# Editing a nanobody against D-dopachrome decarboxylase

The target was D-dopachrome decarboxylase from Pectinidae, or possibly one domain of it: MPFIMCYTNLTKDKLPDEFAKWISELVSEVLTKPMEKITTTVSTDIDMMRMGSSGPTMMVQIHSIGVFDAERNPGYTEKFIKAIHEKLEVPPNRVVLQYLPVDKVMVGNVP

The starting nanobody, numbered sequentially along its chain, was: QVQLVESGGGLVQAGGSLRLSCAASGFTFSKYGMHWYRQAPGKEREWVAAISSSGRFTHYADSVKGRFTISRDNAKNTVYLQMNSLKPEDTAVYYCNVLDFSDGVTGDDYWGQGTQVTVSA

Here is the predicted structure of the unmutated complex.
């Protein structure tokens, strides 16, 4: 059950139309998870700093069951950074992924 | 009901090639990512490769990168594993899997019955 939280200092008008859908589809493909199991929040206009700069930045937190480990995560990171940089022109070193493994018993929803 | 049936295993000399197939039924195949795992005697099952639902992204374990290729044909509800430059260490039962059902709501992972690959020195 991926939960995706995107935080960016970009203003909303700098994001493509339907960006929440776009990032959900990207995560669905990269993590091999179905779209219908993804929940996404996008927060724009956030006050952010990275590496001593307030330049364009995006942080993506991804909570998911059973897909994160030391072997698989670098390949995810490569794909996410490339796709997000190409889509938004945020510099690659200012796209940050946080992988948050979730135990299935900690997810509450209607089946 | 969900069914996954692996085939294409066999005995091959080191350096040889095999192509595994996994035929899927009982669900909308094109909506789910597919995985290959393997289990050697006396060892834990280990992940080998993954492919996204559309086939756009693939992932490989370090031990097989550059030698194995995962692919899928959504019209045939089939995922494949092309295994080249086989080594004795690749000897295992190979399983396909639909990871989506381990997502913690009501489903479990679905596994095939496996196909034996044996690589002789």

All structures, and every gain or loss of binding, were computed rather than measured.

## D to E at position 100, S to G at position 102

In the binder's CDR3, D100 only grazed target K33 and P34, and S102 had no steady partner. When the two edits were examined, predicted binding was greatly enhanced, and both were carried forward.

E100 packed against target K33 and P34 and formed a salt bridge with K33. The backbones of binder G102 and G104 hydrogen-bonded to target K37, which binder D103 no longer packed against. Binder V105 gained a backbone bond to target M1 and contact with F3. Glutamate's extra reach and glycine's flexibility probably helped seat the loop, although their contributions could not be separated.

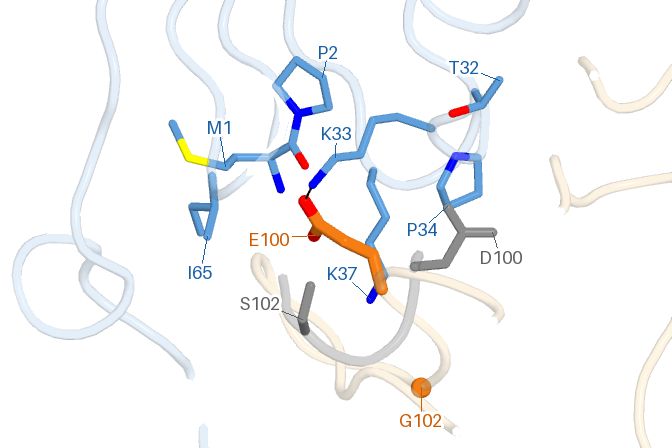
D to E at position 100 and S to G at position 102, with old side chains gray, new ones orange, and target residues, including K33, P34 and K37, blue. Only one of the repeated predictions is pictured each time, with dashes for its possible hydrogen bonds; some don't hold up in repeat predictions, and the text doesn't count them.

## Y to R at position 32, E to I at position 100

Y32 in CDR1 lay against target P34 and hydrogen-bonded to E36, while binder E100 paired with target K33. Against the best design so far, this mutant was predicted to bind far worse.

It could not be placed confidently on the target. Removing an acid and adding a base plausibly suited the lysines of this patch poorly.

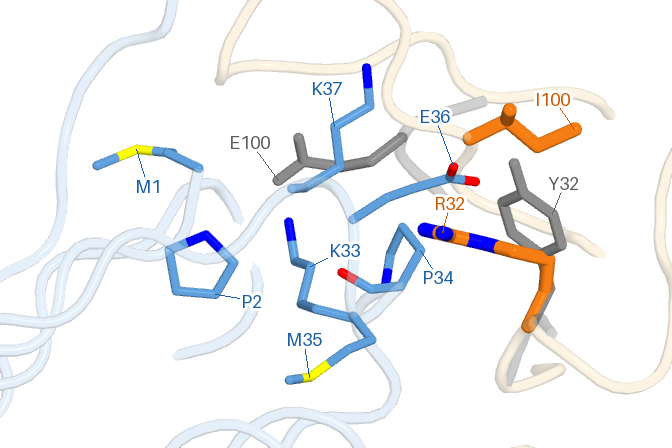
Y to R at position 32 and E to I at position 100, overlaid on the earlier pose near target K33, P34 and E36.

## G to S at position 33, R to S at position 56

Binder G33 in CDR1 brushed target T32, and R56 in CDR2 brushed target L26 and E29. Once both serines were introduced, the modelled interaction weakened sharply.

No reliable pose emerged, and such light contacts did not explain the loss. Binder position 33 may have lacked room for a side chain.

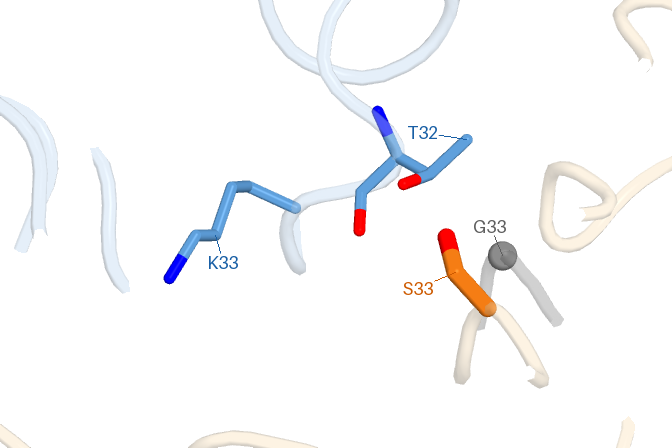
G to S at position 33, beside target T32 and K33.

## H to T at position 59, E to L at position 100

H59 in CDR2 hydrogen-bonded to the backbone of target V30 and rested on Y76 and K79. Binder E100 contacted target K33 and P34. The mutant was compared with the best design so far, and its predicted binding was judged far worse.

Its position on the target was uncertain. Threonine was probably too short to replace the histidine ring, and leucine could not form a salt bridge.

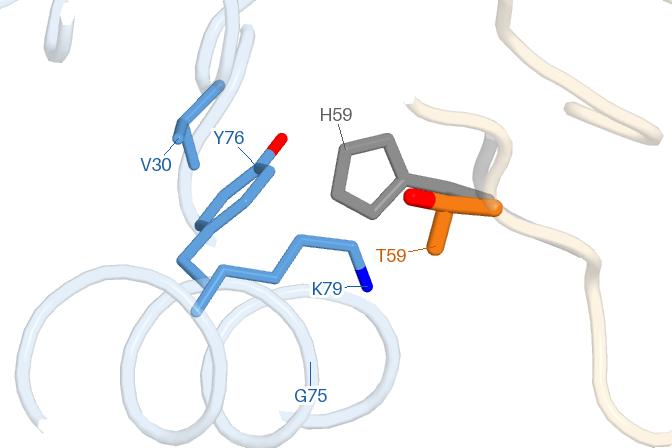
H to T at position 59, overlaid on the earlier pose near target V30, Y76 and K79.

## F to L at position 57, G to D at position 107

F57 in CDR2 covered target L26, E29, V30 and K79, and the backbone of G107 in CDR3 bonded to target K104. According to the structural model, these edits greatly decreased binding.

L57 no longer reached target L26. D107 kept the backbone bond and added a salt bridge to target K37, but binder Y32 lost its bond to target E36, and binder E100 its packing against target P34. The new charge pair apparently could not offset these losses.

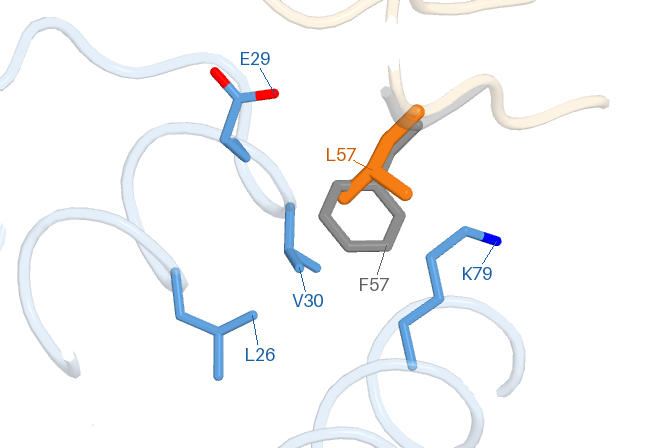
F to L at position 57, among target L26, E29, V30 and K79.

## F to A at position 57, E to T at position 100

Binder F57 lay on the target helix bearing L26, E29 and V30, and binder E100 engaged target K33 and P34. In terms of predicted binding, this pair was a large step backward from the best design so far.

The complex could not be modelled with confidence. Both replacements were shorter, so the helix packing and the salt bridge were probably lost together.

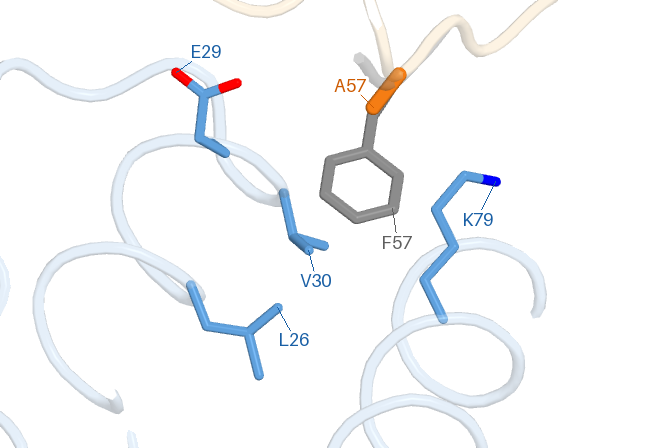
F to A at position 57, overlaid on the earlier pose near target L26, V30 and K79.

## S to H at position 52, E to S at position 100

S52 in CDR2 sat against target E29 and hydrogen-bonded to it, while binder E100 bridged to target K33. When histidine and serine were examined in their places, predicted binding was greatly diminished.

No dependable pose was found. Histidine may have crowded target E29, and serine offered no charge to target K33.

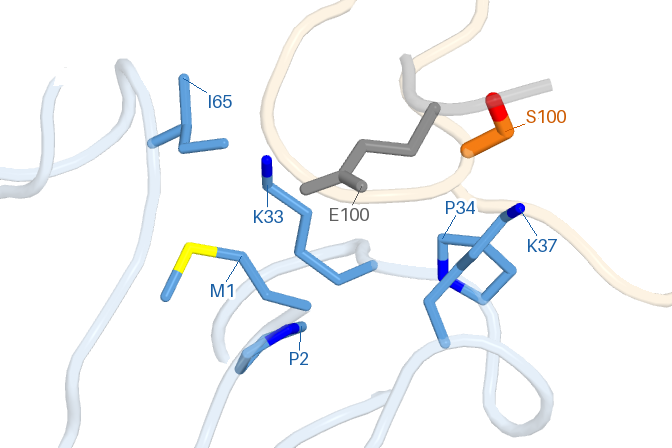
E to S at position 100, overlaid on the earlier pose near target K33, P34 and K37.

## F to R at position 57, T to S at position 106

Binder F57 occupied the patch around target L26 and V30. T106 in CDR3 touched target I65, K104 and V107 and hydrogen-bonded to N109. Relative to the best design so far, computed binding was far worse.

R57 lost target L26 and K79, while S106 kept its hydrogen bonds but lost target I65 and K104. Thinner packing at both sites was the likely cost, despite a new salt bridge from binder R56 to target E29.

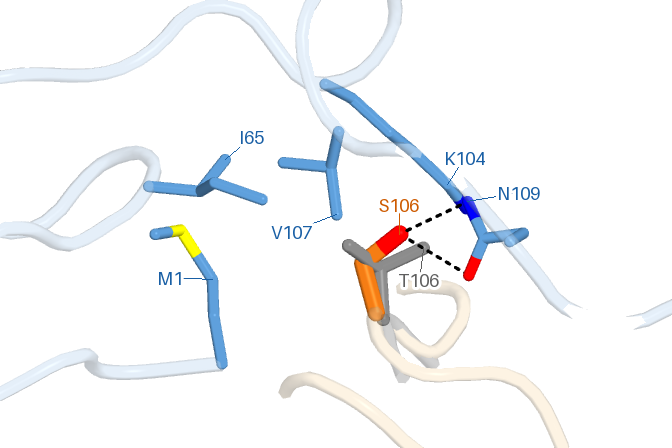
T to S at position 106, near target I65, K104, V107 and N109.

## S to G at position 52, G to E at position 102

Binder S52 bonded to target E29, and the backbone of binder G102 to target K37. Once these edits were introduced, the predicted interaction weakened.

Both hydrogen bonds disappeared. Binder G104 also released target K37, and binder V105 lost its bond to target M1 and its contact with F3. The missing hydroxyl, a less pliable CDR3, or both could have been responsible.

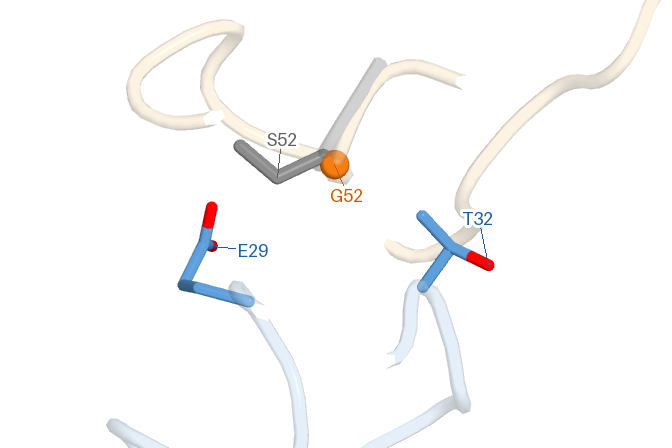
S to G at position 52, beside target E29 and T32.

## S to H at position 52, G to Y at position 107

Binder S52 hydrogen-bonded to target E29, as the backbone of binder G107 did to target K104. The mutant was assessed against the best design so far, and its computed binding was judged far worse.

The prediction settled on no clear arrangement. Either ring may have been too bulky for a site where a small residue had approached the target closely.

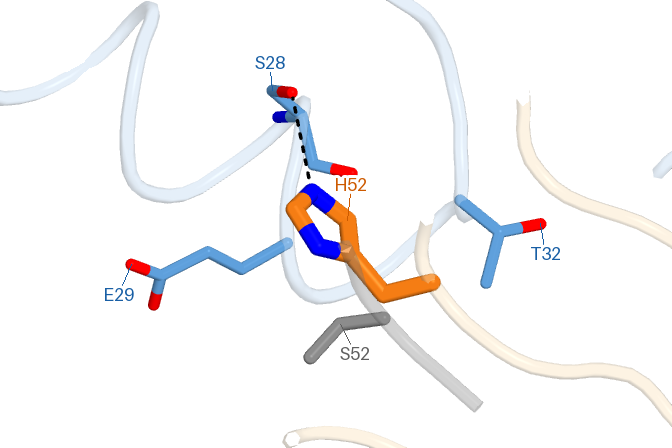
S to H at position 52, near target S28, E29 and T32.

## Y to R at position 32, F to V at position 57

Binder Y32 met target P34 and E36, and binder F57 met target L26, E29, V30 and K79. According to the model, arginine and valine at these positions decreased binding severely.

Without a trustworthy pose, new contacts could not be assigned. Losing two aromatic packing surfaces at once was a plausible cause.

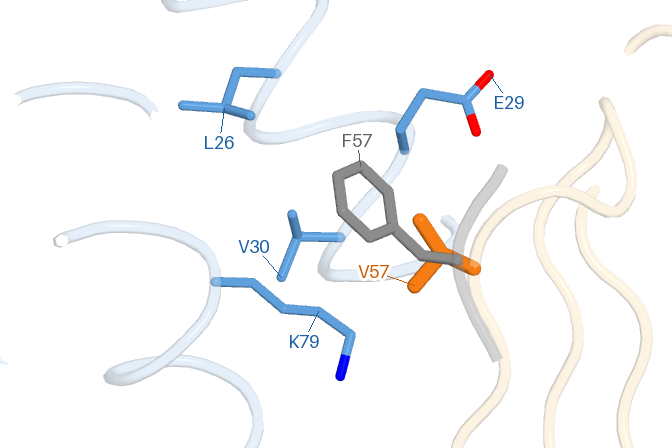
F to V at position 57, among target L26, E29, V30 and K79.

## E to Y at position 100, V to I at position 105

Binder E100 paired with target K33. V105 in CDR3 nestled against target F3 and V107, with backbone bonds to M1 and N109. For predicted binding, these edits were a major setback from the best design so far.

Y100 found no stable partner. I105 kept the bond to target M1 but packed against N109 instead of F3 and V107. Binder L99 and F101 gained contacts as G102 and T106 lost backbone bonds, suggesting that the larger side chains had shifted CDR3.

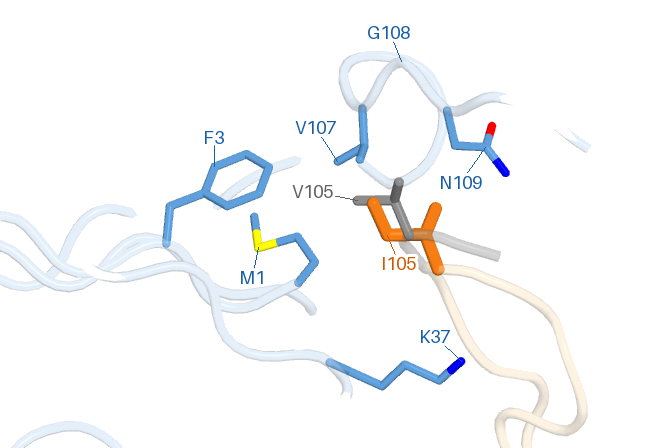
V to I at position 105, near target M1, F3, V107 and N109.

## K to R at position 31, G to L at position 102

K31 in CDR1 skimmed target P34, and the backbone of binder G102 bonded to target K37. When this pair was examined, modelled binding was greatly diminished.

R31 made no lasting contact, and L102 lost the backbone bond. Binder V105 met target P111 but lost its bond to M1 and its packing against F3 and V107. As serine, glutamate and leucine at position 102 all lacked the bond to target K37, the loop probably needed glycine's backbone freedom.

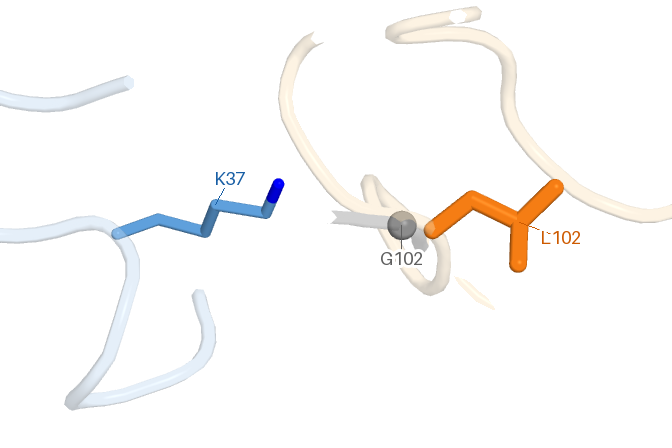
G to L at position 102, beside target K37.

## F to M at position 57, E to G at position 100

Binder F57 spanned target L26, E29, V30 and K79, and binder E100 held target K33 and P34. Set against the best design so far, the mutant was predicted to bind much worse.

M57 missed target L26, as leucine and arginine had. G100 made only glancing contacts, and binder G104 and V105 lost their bonds to target K37 and M1, respectively. New salt bridges from binder K31 and R56 to target E36 and E29 apparently did not compensate.

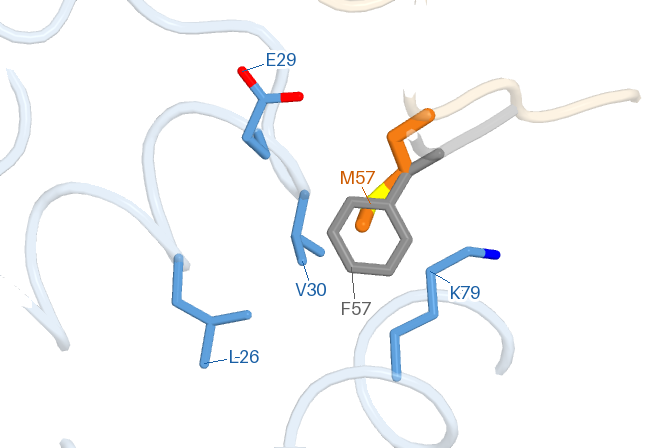
F to M at position 57, among target L26, E29, V30 and K79.

## F to Y at position 57, D to Y at position 108

Binder F57 rested on target L26, E29, V30 and K79, and D108 in CDR3 formed a salt bridge with target K104. Once both tyrosines were introduced, the predicted interaction strengthened, and the mutant became the best design so far.

Y57 retained all of phenylalanine's partners, probably because it kept the ring, whereas Y108 only grazed target K104. Binder H35 and L99 gained packing against target T32 and K33, respectively, and binder S53 added a backbone bond to target E29. A closer overall fit may have outweighed the lost salt bridge, but neither edit could be credited alone.

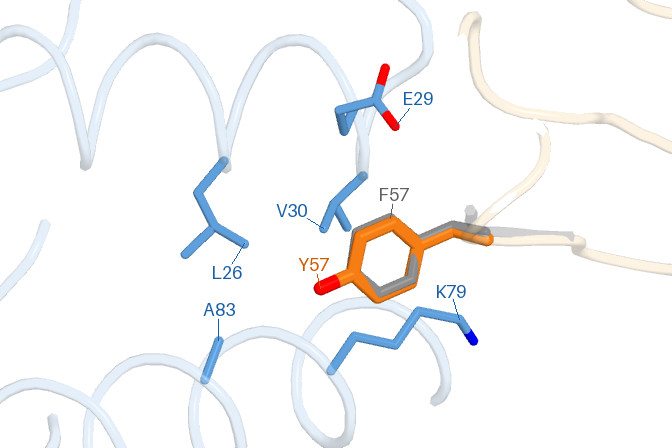
F to Y at position 57, among target L26, E29, V30, K79 and A83.

## S to E at position 53, F to L at position 101

S53 in CDR2 hydrogen-bonded to target E29 through both backbone and side chain, while F101 in CDR3 had no steady partner. In terms of predicted binding, the pair was an improvement over the best design so far, and it was kept.

E53 hydrogen-bonded to target S28 and packed against E29 despite their like charges. L101 lightly touched target K37, while binder H35 and T106 lost packing against target T32 and N109. The new bond may have helped, but the contacts did not fully explain the gain.

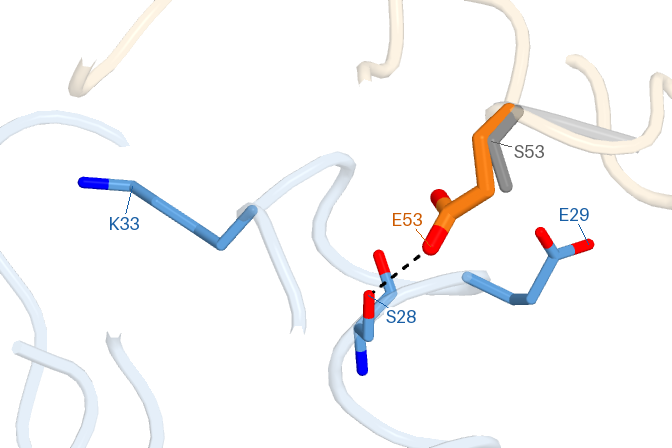
S to E at position 53, near target S28, E29 and K33.

## The resulting design and the target's preferences

The best design overall carried E53, Y57, E100, L101, G102 and Y108, and was predicted to bind far better than the starting nanobody.

Its sequence was: QVQLVESGGGLVQAGGSLRLSCAASGFTFSKYGMHWYRQAPGKEREWVAAISESGRYTHYADSVKGRFTISRDNAKNTVYLQMNSLKPEDTAVYYCNVLELGDGVTGYDYWGQGTQVTVSA

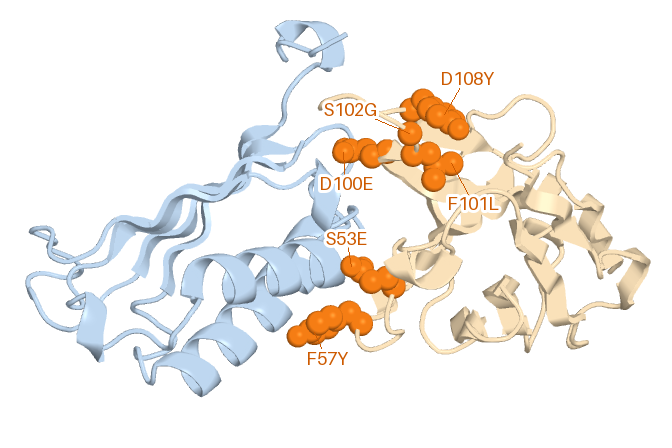
The final complex, with the target pale blue, the binder pale orange, and side chains that differ from the start as orange spheres.

Because every edit came in a pair, preferences at single positions remained inferences. In CDR2, the predictions favored an aromatic ring at position 57, large enough to reach target L26 as well as V30 and K79. They also favored a small hydroxyl-bearing residue at position 52, facing target E29, and histidine at position 59, against target V30 and Y76. In CDR1, they favored keeping Y32 beside target P34 and E36, and glycine at position 33.

In CDR3, the predictions favored glutamate at position 100 to reach target K33, and glycine at position 102 to bring the backbone to target K37. Binder V105 and T106 supplied compact, branched side chains for the surface around target F3, I65 and V107, and G107 offered its backbone to target K104. Binder positions 53, 101 and 108 accepted change.

The predictions argued against non-aromatic residues at binder position 57, uncharged ones at 100, and added bulk at 52, 102 or 107. New salt bridges elsewhere did not rescue mutants that had given up the central packing.